# Mutations in a nanobody designed against a winged helix-turn-helix regulator

The target is a winged helix-turn-helix transcriptional regulator from unclassified Escherichia.

Target sequence: MNTELNFDDETGVLMFGKKSTRLSPKEAALFSSLMHKQQSDSILPRNELAQSVWGERWEVISNNNIQQLILQLRRKIDAVGGPVIIENIYKRGYKMTIHAQGAGNAIRRNLITRFVSLILNFI

Starting nanobody (VHH), numbered sequentially along the chain: QVQLVESGGGLVQAGGSLRLSCAASGRTSSILGMGWFRQAPGKERDIVAAIVVKNGRTYYADSVKGRFTISRDNAKNTVYLQMNSLKPEDTAVYYCNALIALPEPNEFEYSWGQGTQVTVSS

Here is the predicted structure of the unmutated complex.
Amino acid sequence: MNTELNFDDETGVLMFGKKSTRLSPKEAALFSSLMHKQQSDSILPRNELAQSVWGERWEVISNNNIQQLILQLRRKIDAVGGPVIIENIYKRGYKMTIHAQGAGNAIRRNLITRFVSLILNFI
Amino acid sequence: QVQLVESGGGLVQAGGSLRLSCAASGRTSSILGMGWFRQAPGKERDIVAAIVVKNGRTYYADSVKGRFTISRDNAKNTVYLQMNSLKPEDTAVYYCNALIALPEPNEFEYSWGQGTQVTVSS
């Protein structure tokens, strides 16, 4: 049984166990940024988050926009049963934590994620 | 949901041929694509070939290109793997997998068969 949360940054496919979902471009950018910070057990600061997702328009992005995107990403992670928590760290930003044994670095591309990506790219 | 049953494995001499079948049952209208995987003793499972249901496009691992052909019978919801010019290195348990669309947008599930043994003797 696959116990790792897997993510393909080329296609936005997120997978855990037998379930997968495709993240939107903004959700994928957010997940990538949170995953990078998770590797060093660090908080993703609000401004860095906004820059990574909205690029040059980051200064005009409201807290509500960020909160809505975080909610959307949480729903996608929950849809696959991914063993991660995204915390709002008051006045600091957001932090992602992986809790399950065998939940590895989601950058890793696994066999099933590749299969899913192949099928979805040709549809 | 979707159940997959593989068949057609066996013992064959190098240079020989086998045809594997994977019959799908259940919610087969939700299948987006199907593929063959294999796992040799002591090795990780690896993709061999895949086919997209809607448009028939295919993928092959480099190690099997020109020797293996994946095909699908839409009427029977069955996928085949024609394996020609078999080598001892092709010895493995072969598994079928199907990618299944879920009712929620952009959500997918996959299903494995139990596998069928292919043994290629030199």

All structures and outcomes described here are computed predictions rather than measurements, and real binding may differ.

## 1. Leu99→Phe

Leu99→Phe, in the nanobody's CDR3, is predicted to impair binding relative to the starting design. Neither sequence can be placed on the target with confidence, so there are no reliable contacts to explain the difference. The starting design remains the incumbent.

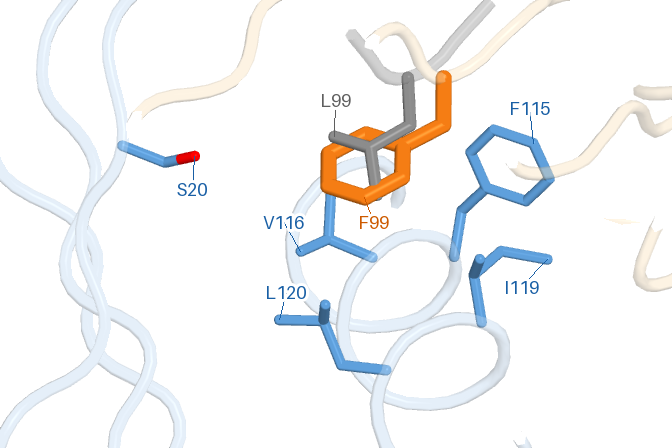
Leu99→Phe, with the old side chain in gray, the new one in orange, and target residues Ser20, Phe115, Val116, Ile119 and Leu120 in blue. Only one of the repeated predictions is pictured each time, with dashes for its possible hydrogen bonds; a bond that most other predictions lack is treated as absent in the text.

## 2. Tyr110→Asn

The CDR3 mutant Tyr110→Asn is expected to be a far stronger binder and becomes the incumbent. The previously uncertain complex now has a defined arrangement, in which the backbone of Asn110 hydrogen-bonds to that of target Lys18. Since this bond needs no particular side chain, a plausible inference is that removing the bulky ring lets the two main chains approach each other.

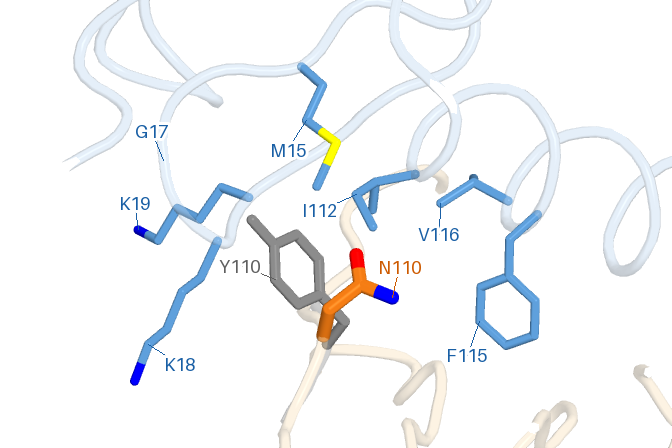
Tyr110→Asn, shown with target residues including Lys18, Ile112, Phe115 and Val116.

## 3. Asn106→Ser

With Asn106→Ser in CDR3, the nanobody is predicted to bind about as well as the incumbent. Serine keeps the hydrogen bond from its backbone to target Thr21 and adds one between its main chain and that of target Arg22. The extra bond brings no evident advantage, and Asn106 stays.

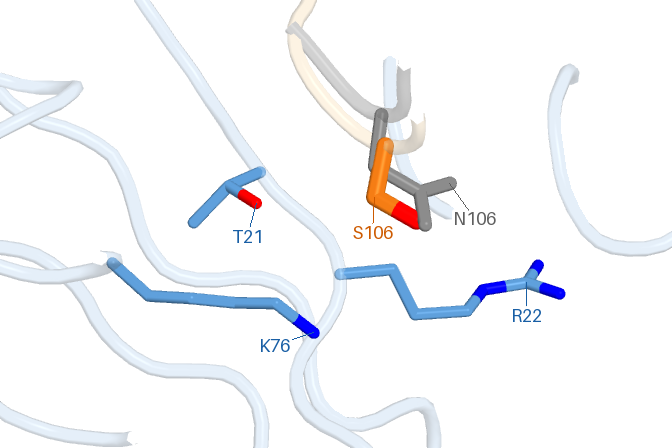
Asn106→Ser beside target Thr21, Arg22 and Lys76.

## 4. Phe108→Asp

Phe108→Asp, also in CDR3, gives a far poorer predicted binder and is discarded. Phe108 makes a main-chain hydrogen bond with target Ser20 and rests against Ser20, Thr21 and Leu120, whereas the mutant has no dependable placement on the target. A short, charged side chain is costly to shield from water and probably cannot replace the ring's packing.

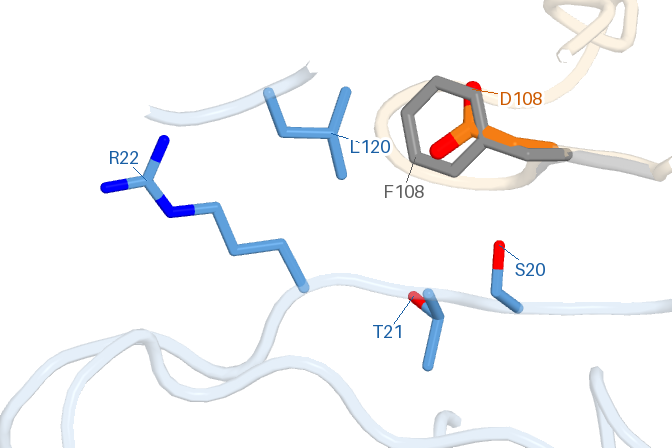
Phe108→Asp with target Ser20, Thr21, Arg22 and Leu120.

## 5. Leu99→Phe

Made in a design that now carries Asn110, Leu99→Phe is predicted to improve binding and is kept. Leucine contacts Val116, Ile119 and Leu120 on the target's C-terminal helix. Phenylalanine retains these and also reaches Phe115, apparently covering the hydrophobic face more fully. Elsewhere, nanobody Arg45 meets target Leu111, and nanobody Asn106 gains a hydrogen bond to target Thr21. The contrast with mutant 1 suggests that the larger side chain helps only once the loop is seated.

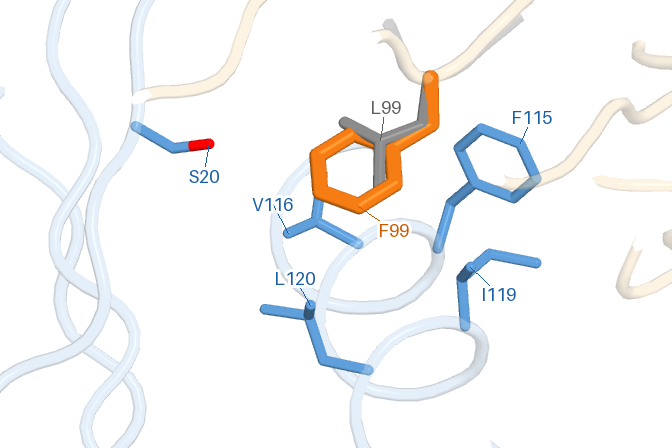
Leu99→Phe among target Ser20, Phe115, Val116, Ile119 and Leu120.

## 6. Glu107→Met

Glu107→Met in CDR3 yields a better predicted binder, which replaces the incumbent. Glutamate lies against target Ala79, while methionine extends over both Ala79 and Val80. These helical residues offer no charge to pair with a carboxylate, so a flexible, nonpolar side chain is probably the closer chemical match.

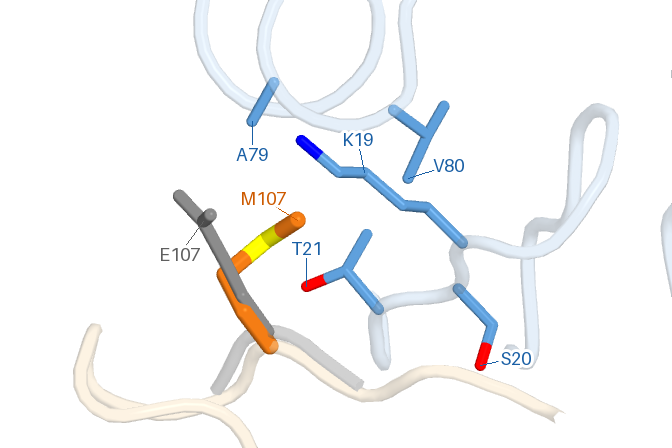
Glu107→Met with target Lys19, Ser20, Thr21, Ala79 and Val80.

## 7. Arg57→Ser

The CDR2 mutation Arg57→Ser is predicted to leave binding essentially unchanged. Both residues contact target Phe122, suggesting that neither the length nor the positive charge of arginine is needed here. The incumbent retains Arg57.

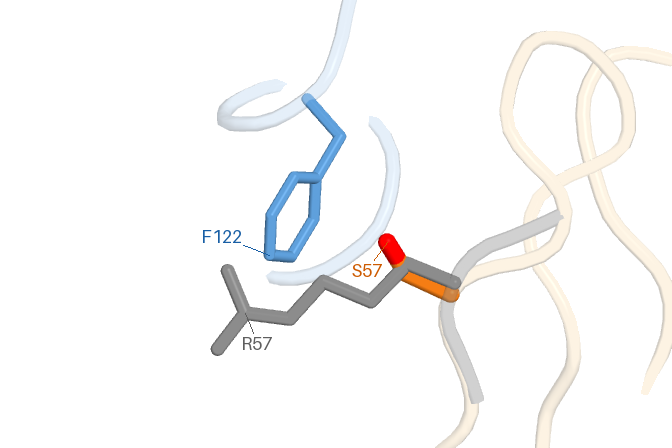
Arg57→Ser next to target Phe122.

## 8. Asn55→Leu

Asn55→Leu, in CDR2, gives a comparable predicted binder and is not adopted. Asparagine hydrogen-bonds to the backbone of target Phe122. The leucine side chain cannot make that bond and leans on the same residue instead, so the polar and nonpolar interactions may be of similar value.

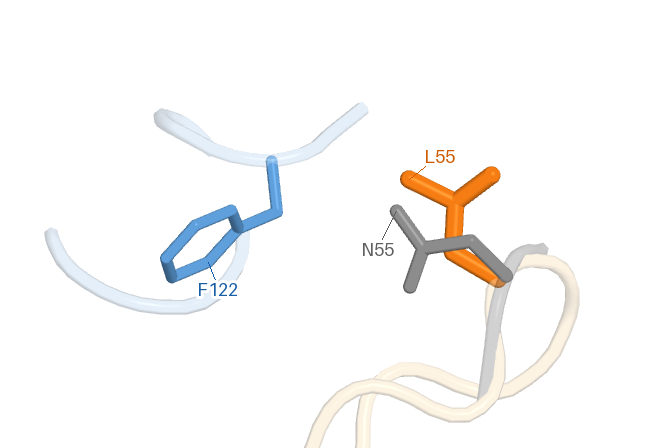
Asn55→Leu shown with target Phe122.

## 9. Phe108→Ser

The Phe108→Ser mutant is predicted to bind worse, so Phe108 stays. Serine preserves the main-chain hydrogen bond with target Ser20 but gives up the packing against Ser20, Thr21 and Leu120. Nearby in CDR3, the Asn106 side chain loses its bonds to target Thr21 and Arg22. Together with the aspartate mutant, this suggests that the ring helps hold the loop against the target strand, and that a small neutral replacement is less disruptive than a charged one.

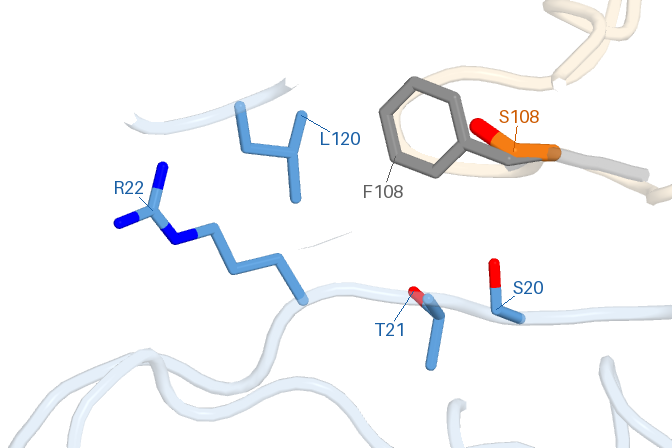
Phe108→Ser alongside target Ser20, Thr21, Arg22 and Leu120.

## 10. Asn106→Gly

Asn106→Gly is predicted neither to improve nor to impair binding appreciably, and the incumbent stands. Glycine keeps the bond from its backbone to target Thr21 but lacks asparagine's side-chain bonds to Thr21 and the Arg22 main chain. As with serine, the backbone interaction appears to suffice at this position.

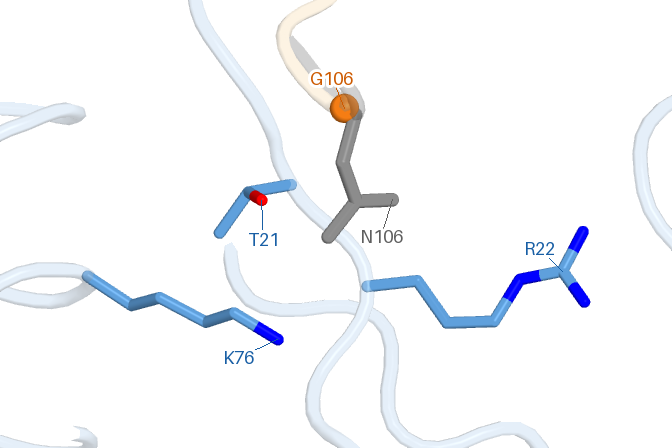
Asn106→Gly near target Thr21, Arg22 and Lys76.

## 11. Val52→Ala/Lys54→Ser

The CDR2 double mutant Val52→Ala/Lys54→Ser is expected to be a stronger binder, and both mutations are carried forward. Valine contacts target Ile119 and Phe122, whereas alanine keeps only Phe122. Residue 54 merely grazes target Ile123 in either form. Elsewhere in the nanobody, Tyr59 comes to rest on target Phe122 and Phe108 loses contact with target Leu120. Smaller side chains may let CDR2 settle differently around the end of the helix, but the contributions of the two mutations cannot be separated.

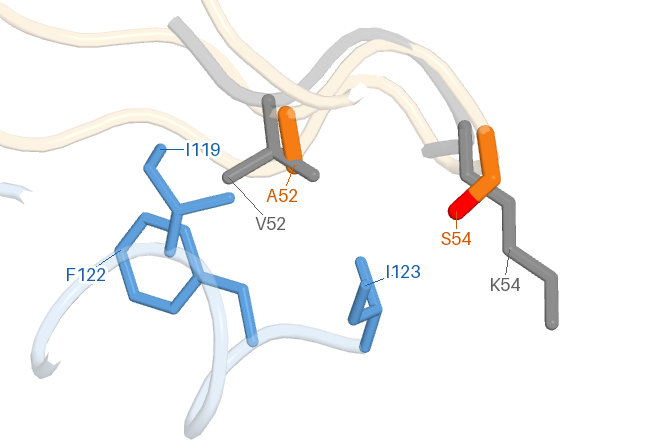
Val52→Ala/Lys54→Ser with target Ile119, Phe122 and Ile123.

## 12. Gly35→Glu

Gly35→Glu, in CDR1, is predicted to impair binding severely and is rejected. Glycine has only marginal contact with target Phe115, and glutamate scarcely reaches Ile119. Framework residues Phe37, Arg45 and Ile47 all lose target Leu111, although nanobody Leu32, Leu102 and Phe108 gain contacts with target Ile123, Lys19 and Leu120, respectively. Adding bulk and charge beside the hydrophobic helix probably shifts it away from the framework.

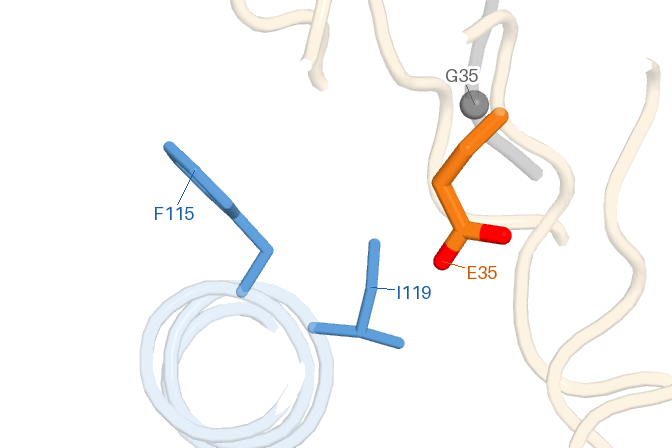
Gly35→Glu beside target Phe115 and Ile119.

## 13. Asn110→Gln

With Asn110→Gln in CDR3, the nanobody is expected to be a far weaker binder. The main-chain bond with target Lys18 persists, but the residue now lies against target Val116 instead of Ile112. Nanobody Phe37 and Arg45 lose target Leu111, and Asn106 loses a bond to target Thr21. New contacts from nanobody Asp46 to Leu111 and from Phe108 to Leu120 do not compensate. Glutamine is just one methylene longer, and tyrosine also fares poorly, which suggests a tight limit on size. Asn110 is retained.

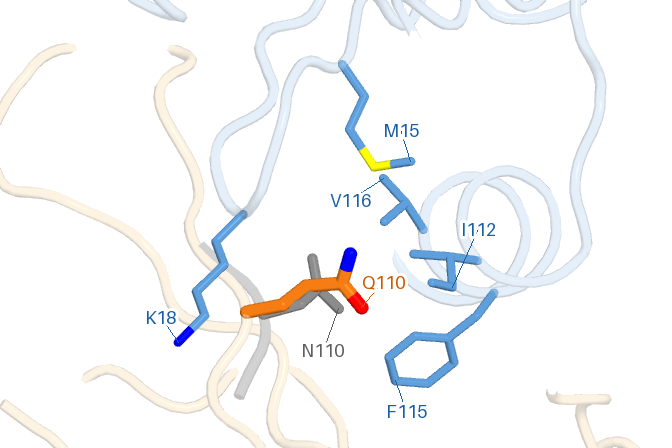
Asn110→Gln among target Met15, Lys18, Ile112, Phe115 and Val116.

## 14. Ala50→Leu

Ala50→Leu in CDR2 makes a poorer predicted binder and is not kept. Alanine touches only target Phe115, while leucine also reaches Leu118, Ile119 and Phe122. Nanobody Ile47 gains target Arg114, but Phe99 loses target Phe115. Despite its suitable hydrophobicity, leucine may crowd the helix and displace more useful packing.

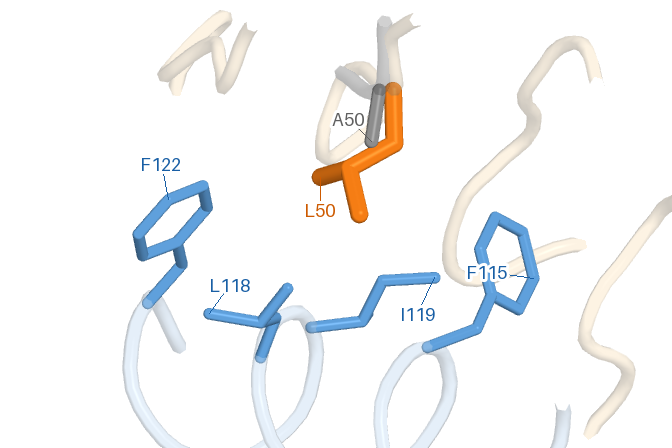
Ala50→Leu with target Phe115, Leu118, Ile119 and Phe122.

## 15. Tyr59→Ile

The CDR2 mutant Tyr59→Ile is predicted to bind far worse, and Tyr59 stays. Both side chains contact target Leu118 and Phe122, and nanobody Phe108 even regains target Leu120, so the contacts do not explain the loss. A flat aromatic ring may fit this surface better than a branched aliphatic group.

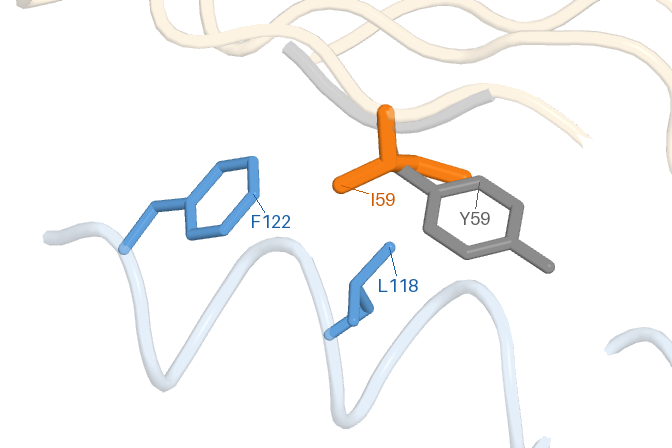
Tyr59→Ile next to target Leu118 and Phe122.

## 16. Met107→Glu

The reversion Met107→Glu is predicted to impair binding, leaving methionine in place. Glutamate keeps target Ala79 but loses Val80, mirroring mutant 6. Nanobody Asn106 also loses its side-chain bonds to target Thr21 and Arg22. Since those bonds appear dispensable in mutant 10, the poorer match to the nonpolar patch is the likelier cause.

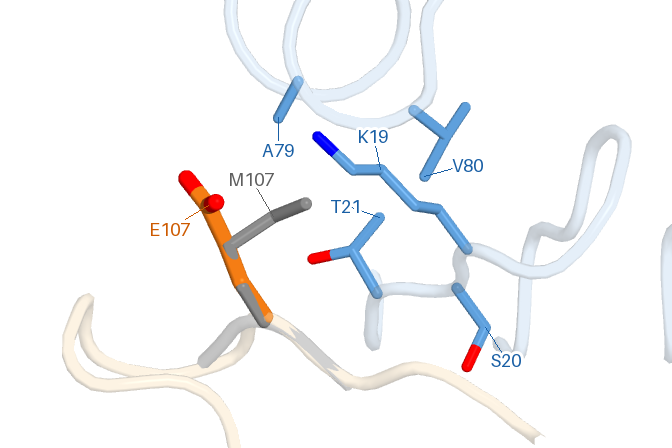
Met107→Glu alongside target Lys19, Ser20, Thr21, Ala79 and Val80.

## 17. Thr58→Ser

With Thr58→Ser in CDR2, the mutant is predicted to bind much like the incumbent and is not adopted. Either residue only brushes target Phe122, so threonine's extra methyl group probably contributes little to the interface.

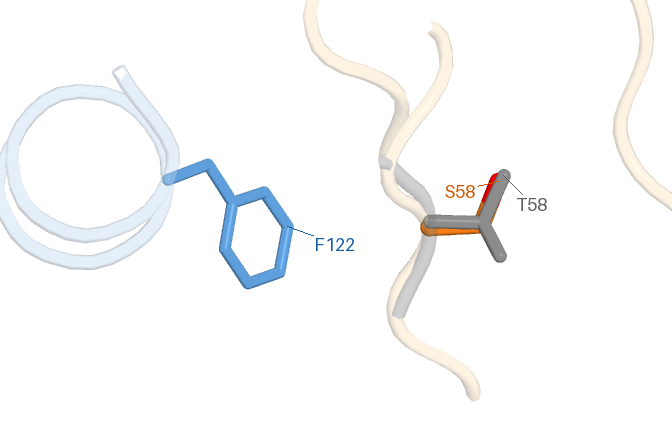
Thr58→Ser shown with target Phe122.

## The resulting design and what the target favors

The best design carries Val52→Ala/Lys54→Ser/Leu99→Phe/Glu107→Met/Tyr110→Asn. It is expected to be a far stronger binder than the starting nanobody, and its interface is modelled with confidence.

Final sequence: QVQLVESGGGLVQAGGSLRLSCAASGRTSSILGMGWFRQAPGKERDIVAAIAVSNGRTYYADSVKGRFTISRDNAKNTVYLQMNSLKPEDTAVYYCNAFIALPEPNMFENSWGQGTQVTVSS

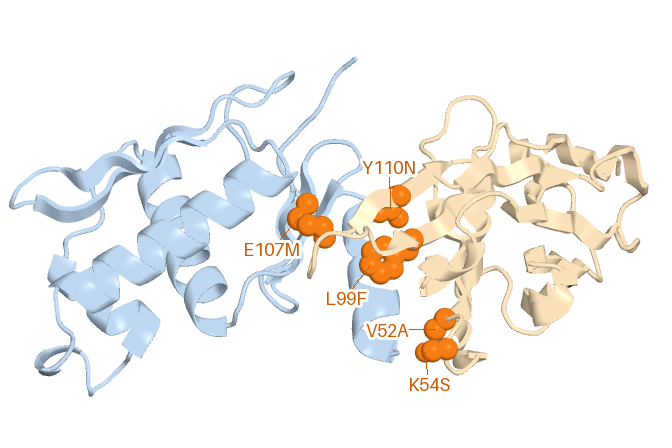
The whole final complex, with the target in pale blue, the nanobody in pale orange and the side chains that differ from the start as orange spheres.

The predictions favor a largely hydrophobic surface fitted along the target's C-terminal helix. Framework residues Phe37, Arg45, Ile47 and Trp112 together cover target Leu111, Ile112 and Phe115. Nanobody Phe99 spans the middle of the helix, and Tyr59 meets target Leu118 and Phe122 near its end. In the seated complex, aromatic rings at 99 and 59 outperform the aliphatic alternatives tried. Small residues are preferred around them: Gly35, Ala50 and, as a pair, Ala52 and Ser54.

They also favor a CDR3 whose backbone, at positions 106, 108 and 110, hydrogen-bonds to target Thr21, Ser20 and Lys18. This arrangement does best with a compact asparagine at 110, phenylalanine at 108 and a nonpolar methionine at 107 facing target Ala79 and Val80. Nanobody Glu109 adds a salt bridge to target Lys18, although its value is untested.

Nanobody positions 55, 57, 58 and 106 tolerate the substitutions tried. The predictions argue against acidic residues at 35, 107 and 108, larger side chains at 50 and 110, and removal of the rings at 59 and 108. Added contacts are not expected to help when they disturb the existing fit along the helix.